# Fitting a nanobody to the toxin TumE

Let's begin with the phenylalanine at the very end of our target chain, the toxin TumE from Nostocales. In the starting design, a nanobody surrounded this aromatic ring and reached across a neighbouring helix and strand. Every structure and binding outcome here was computed, and none was measured.

Our target: MSRKIIQGYLDEVEQLLINCSNVYIEEYSAVILTPERANLRIRIRFAIKYLLAVSEAFVVVNNQIEYVDYRYHFQAHIPHPPVSQSVISDF

Our starting nanobody: QLQLVESGGGLVQAGGSMRLSCAASGTGSPILMGWHRQAPGKQRELVAKILLGSTYVDDSVKGRFTISRDNTKNTVYLQMNSLKVEDTAVYYCAAQVNGRGSELYWGQGTQVTVSS

Co-folded model of the target and the binder:
């Protein structure tokens, strides 16, 4: 059941991301280390100027996600790569 | 460089069905793939997108169109049912690969024409 719990959580994260408009996904990495443990890294830009970086390490305990470690970094006014706004915003 | 090749477009009667395919080849692992369309004289608009296994379909086609992905073939599909004349457009495949500064890649488009 623990692997199904991990996959369910990752599916929820994917749904949150895909339902955001004006989001550019610079990095998405989900690594299942054991049937009960995974690491998640996400780096997204949105509204062209904002960056959110997410790192989570979690484990399944009693059929629930428990965080072993986490870091969230939000930054505004980040210089974006030399790509046009239409490339970023059209997805 | 990633290359996207659409196929499956053509002429179909209103109320009919059609499936578009988009095969990705080249370097990079597409993480976000999707379909846009552009009708004559209109701006290009998002139709559907898929992030890994999770999907989004625009409200204008929800319930009629379905996006899916075959990771073994690196191919994304758009199943279009209950087609309407308003669905007439050039349909473009798009993909984003994982990585900082990654570009959005576009196919050359496939025409879908729905006749009444």

Residues are numbered sequentially along each chain, without antibody conventions. A script chose the mutations, and each mutant was compared with the best design so far, the baseline.

## Beside the helix and around F91

The first mutant changed T to F at position 55, in CDR2. Its predicted binding resembled that of the baseline, so T55 stayed. Both residues only grazed the target's Q15 and I18, although the binder's I31 gained a contact with target I25.

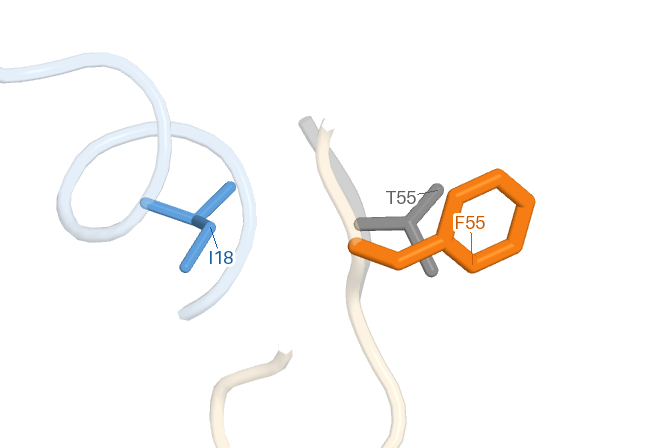
T to F at position 55 near target I18, with the old side chain gray, the new one orange and the target blue. In every panel, a dashed line is a polar contact in that particular model; a bond that most other predictions lack is treated as absent in the text.

Next came L to I at position 104, in CDR3, which seemed to help predicted binding and became the baseline. Leucine had rested against the target's V87 and F91, while isoleucine met Y24 and F91. Branching nearer the backbone may have suited those aromatic neighbours. Elsewhere, binder K49 settled against F91, and binder R100 left the target's R43, perhaps easing repulsion between positive charges.

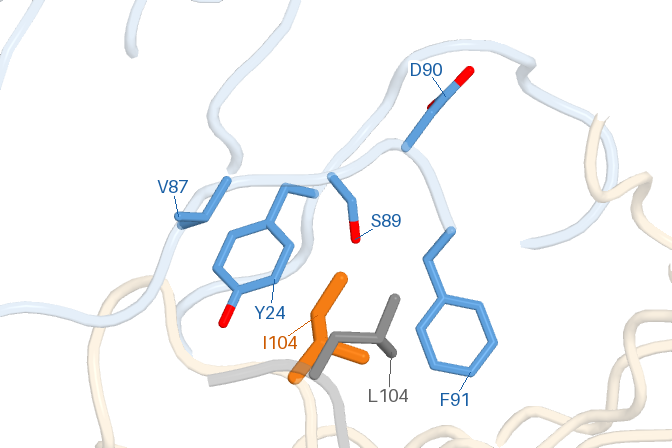
L to I at position 104, with target Y24, V87 and F91.

Now take the binder carrying L to H at position 32, S to T at position 54 and N to G at position 98. It fell far below the baseline in modelled binding and was dropped. Previously, L32 had touched target F91, S54 had hydrogen-bonded to target E14, and N98 to the backbone of target Y28. A polar histidine might have suited F91 poorly, but the mutant could not be placed reliably, and no single mutation could be blamed.

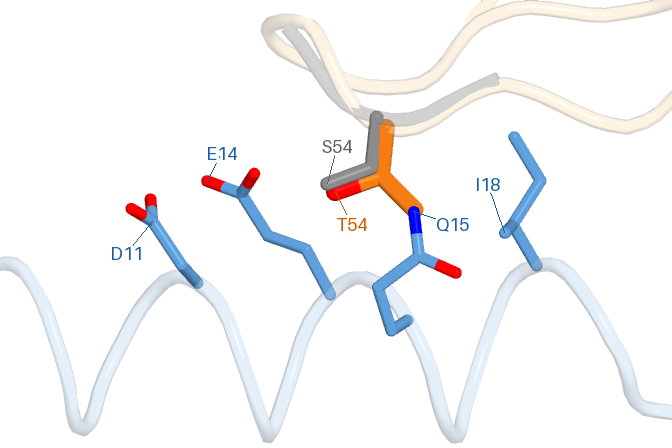
S to T at position 54, laid onto the earlier pose, with target D11, E14, Q15 and I18.

The next mutant combined K to I at position 49, Q to L at position 96 and E to H at position 103. According to the prediction, it bound far worse than the baseline, with no dependable pose, and it was discarded. K49 and Q96 had hydrogen-bonded to the target backbone at F91 and I25, respectively, while E103 had only brushed target S86. Hydrocarbon side chains cannot make those bonds, which offered a plausible explanation.

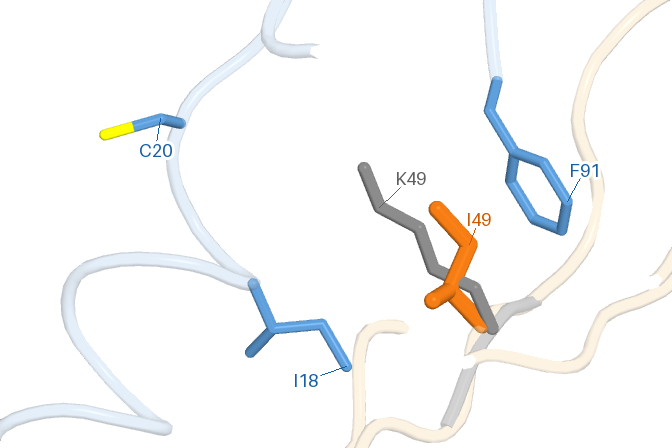
K to I at position 49, laid onto the earlier pose, with target I18, C20 and F91.

With M to S at position 33, in CDR1, computed binding stayed close to the baseline's, and M33 remained. Neither side chain did more than skim target F91. A new hydrogen bond from binder K49 to the backbone of target C20 brought no evident benefit.

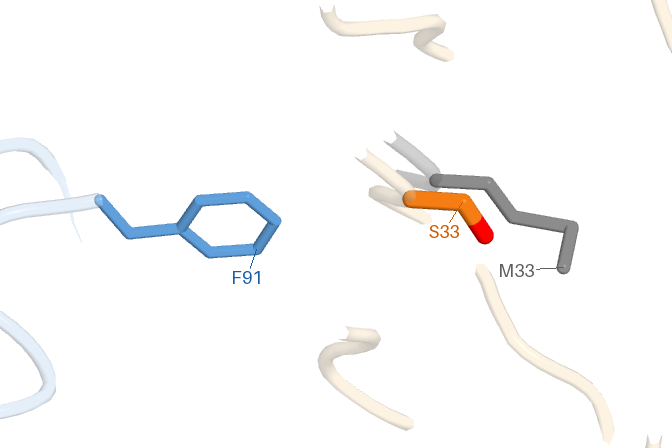
M to S at position 33, with target F91.

Then came G to I at position 34, Y to P at position 56 and S to A at position 102, which together seemed to hurt predicted binding severely and were not kept. G34 had lain at the edge of target F91, Y56 against target I18, and S102 against target Y24, with a hydrogen bond to target R45. Isoleucine may have crowded the site, or proline distorted CDR2, but no trustworthy pose emerged to tell us.

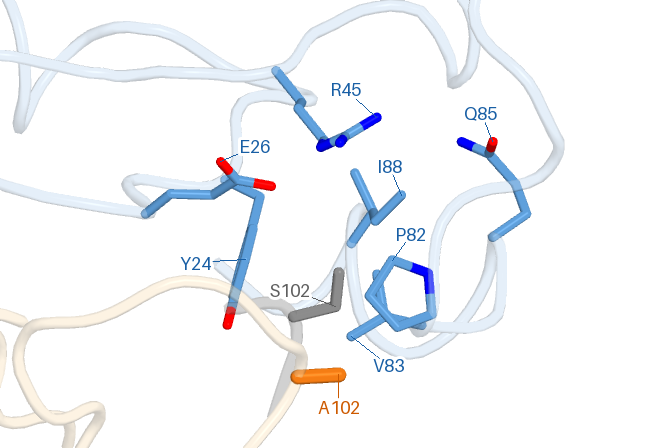
S to A at position 102, with target Y24, E26, R45 and V83.

## The acidic strand and the helix face

Consider the binder carrying N to R at position 98, in CDR3, which outperformed the baseline in predicted binding and replaced it. Arginine kept the hydrogen bond to the backbone of target Y28, and also lay against target E27 and formed a salt bridge with it. A long, positive side chain probably suited this acidic stretch. Binder Q96 also gained a hydrogen bond to the backbone of target V23.

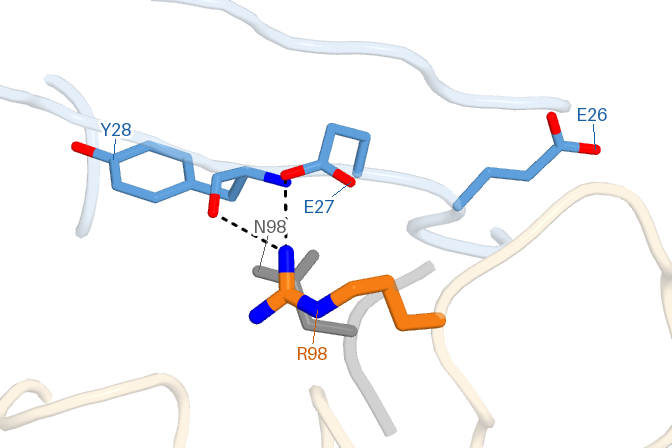
N to R at position 98, with target E26, E27 and Y28.

The following mutant changed S to D at position 29, L to A at position 52 and Y to K at position 56. It was predicted to bind better than the baseline, and all three mutations were carried forward. Position 29 made no lasting target contact either way, and alanine largely gave up leucine's contacts with target E14 and Y28, which binder L51 picked up. Lysine stayed against target I18 and added a hydrogen bond to target N19. That bond may have helped, but the mutations were never tested separately.

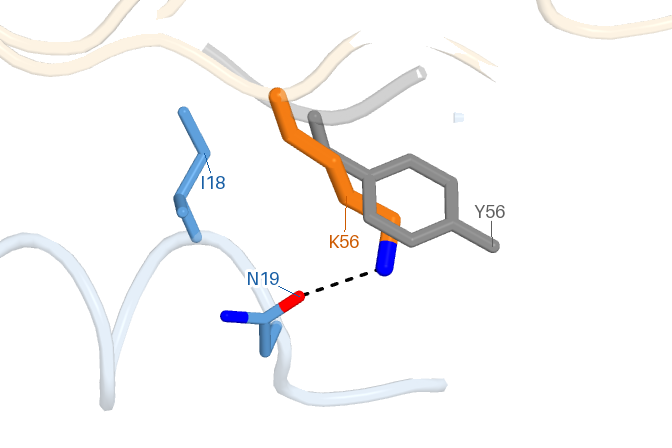
Y to K at position 56, with target I18 and N19.

After R to S at position 100, in CDR3, modelled binding resembled the baseline's, so R100 stayed. Arginine had only grazed target E26, and serine was similarly peripheral beside Y24 and E26, so there was probably little to lose.

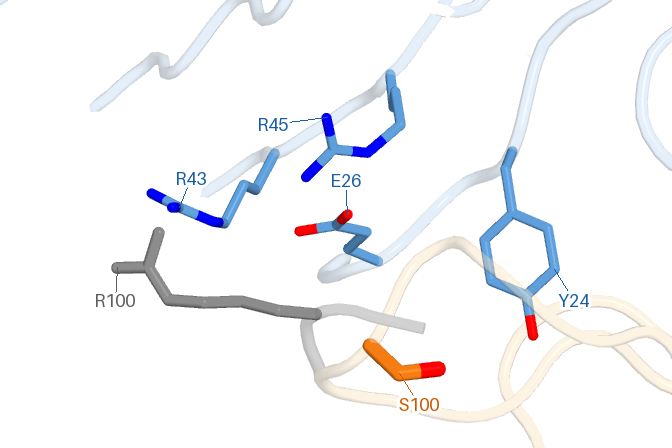
R to S at position 100, with target Y24, E26, R43 and R45.

A quick look at K to W at position 49, in CDR2: it seemed to hurt predicted binding greatly and was rejected. Lysine had nestled against target I18 and F91 and hydrogen-bonded to the backbone of both. The mutant had no credible pose. I would infer that a bulky, rigid ring could not replace a slender chain with a charged tip, which also fitted the earlier mutant with isoleucine here.

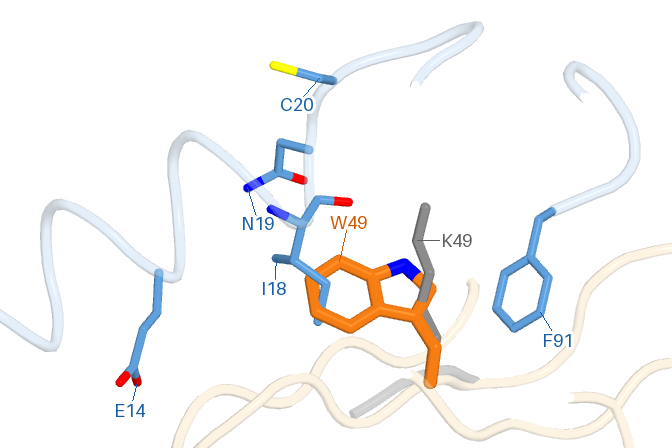
K to W at position 49, laid onto the earlier pose, with target I18, C20 and F91.

Here we had the binder carrying K to R at position 56, which matched the baseline in computed binding and was not adopted. Arginine retained the contact with target I18 but lost the hydrogen bond to N19, suggesting that this bond was not essential.

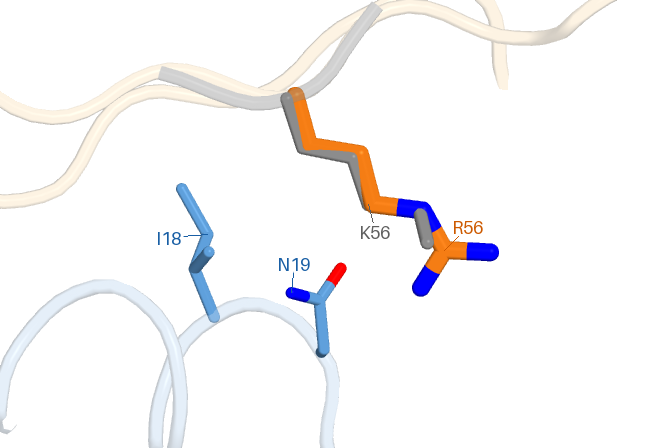
K to R at position 56, with target I18 and N19.

With L to Y at position 32, in CDR1, the binder was predicted to bind about as well as the baseline, and L32 stayed. Tyrosine kept the contacts with target I18 and F91 and reached I25. Meanwhile, binder L51 lost touch with target E14 and I18, perhaps offsetting the gain.

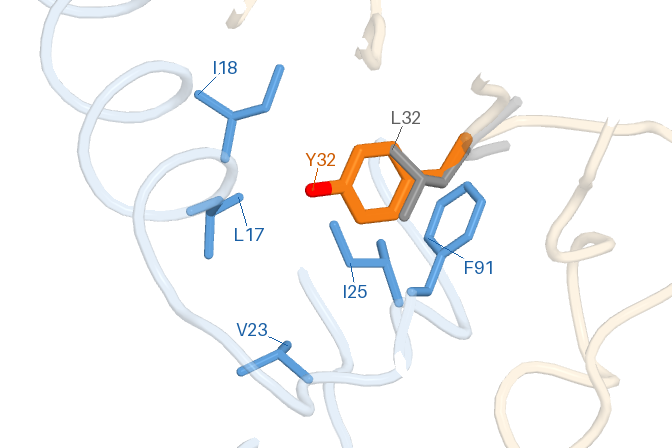
L to Y at position 32, with target I18, I25 and F91.

## CDR3 around the target's Y24 and E26

For G to D at position 99, expected binding was much like the baseline's, so glycine remained. The backbone-to-backbone hydrogen bond with target E26 survived. Aspartate formed a salt bridge with target R43 but also sat near the negative E26, so attraction and repulsion may have cancelled.

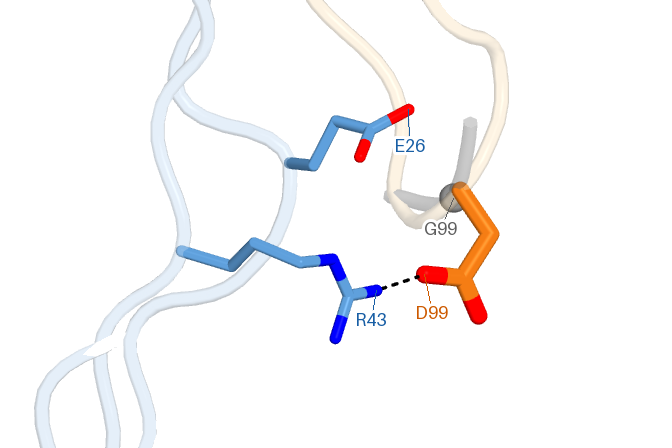
G to D at position 99, with target E26 and R43.

On to S to A at position 102, this time alone: it seemed neutral for predicted binding and was left aside. Serine, by now resting against target V83, gave way to an alanine touching target P81. This hinted that positions 34 or 56 explained the earlier triple mutant's loss, although serine's contacts had since changed.

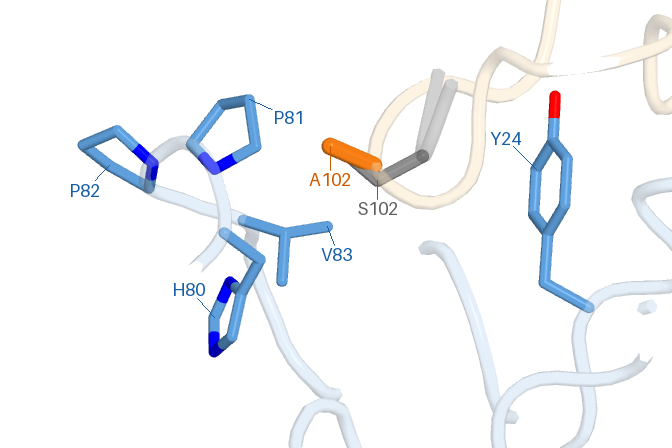
S to A at position 102, with target Y24, P81 and V83.

The binder carrying V to L at position 97 was level with the baseline in modelled binding, and valine stayed. Both residues hydrogen-bonded to target Y24 through their backbone, which presumably left the side chain little to do.

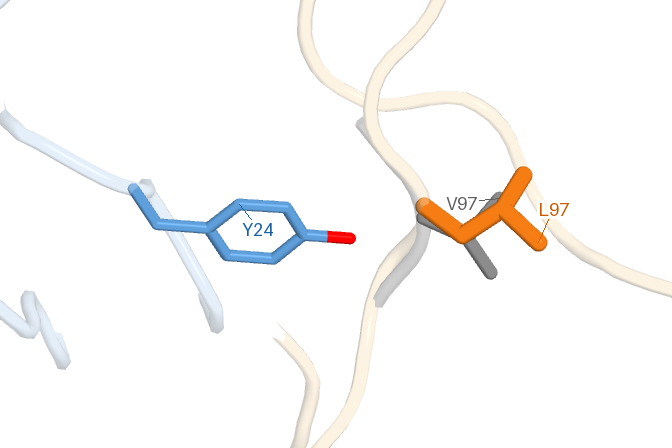
V to L at position 97, with target Y24.

Another mutant combined I to V at position 31, S to L at position 102 and I to T at position 104. According to the prediction, it bound much as the baseline did, and it was not retained. Valine kept target I25 and added E27 and Y28, while leucine extended from target V83 to I48, H80 and I88. Threonine kept target F91 but lost Y24 and V87, so gains and losses may have balanced.

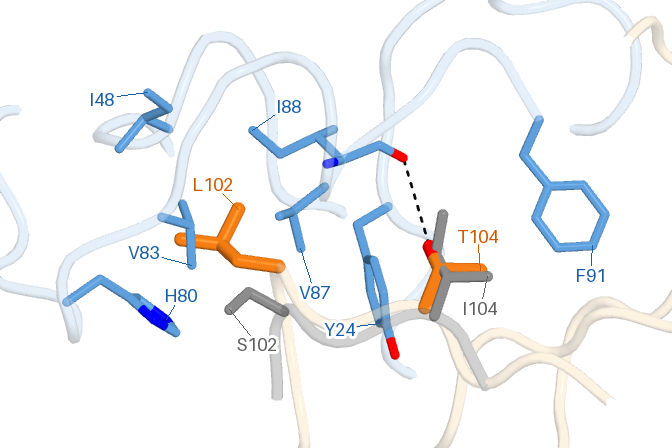
S to L at position 102 and I to T at position 104, with target Y24, I48, H80, V83, V87, I88 and F91.

## The whole interface

The best design carried S to D at position 29, L to A at position 52, Y to K at position 56, N to R at position 98 and L to I at position 104. It was predicted to bind far better than the starting nanobody, with moderate confidence in the modelled interface.

Its sequence: QLQLVESGGGLVQAGGSMRLSCAASGTGDPILMGWHRQAPGKQRELVAKILAGSTKVDDSVKGRFTISRDNTKNTVYLQMNSLKVEDTAVYYCAAQVRGRGSEIYWGQGTQVTVSS

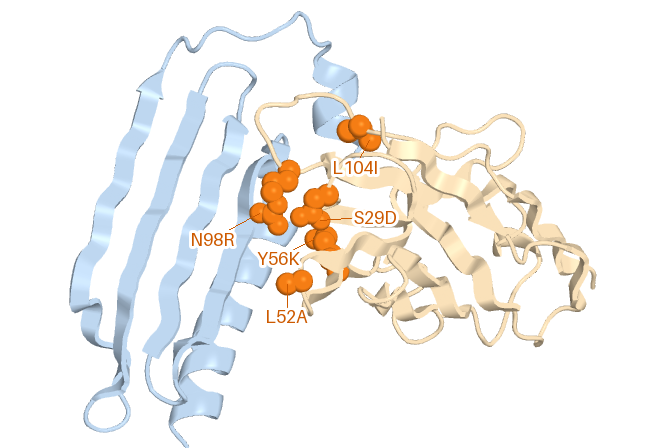
The final complex, with the target pale blue, the binder pale orange and side chains that differ from the start as orange spheres.

So what did TumE want from a binder? The predictions favored enclosing its F91 with the binder's L32, H36, K49, A94, Q96 and I104, with isoleucine preferred over leucine at 104. They also favored a long, positive side chain at binder position 98, facing target E27. Along the target helix, the best design kept hydrophobic L51, a hydrogen bond from S54 to target E14, and a long side chain at 56 against target I18, where lysine and arginine served alike.

The substitutions tried singly at binder positions 32, 33, 55, 97, 99, 100 and 102 made little predicted difference. The predictions argued most directly against tryptophan at 49. More tentatively, since these came only in combinations, they cautioned against histidine at 32, bulk at 34, proline at 56 and glycine at 98, and against giving up the polar tips at 49 and 96 that hydrogen-bonded to the target's backbone.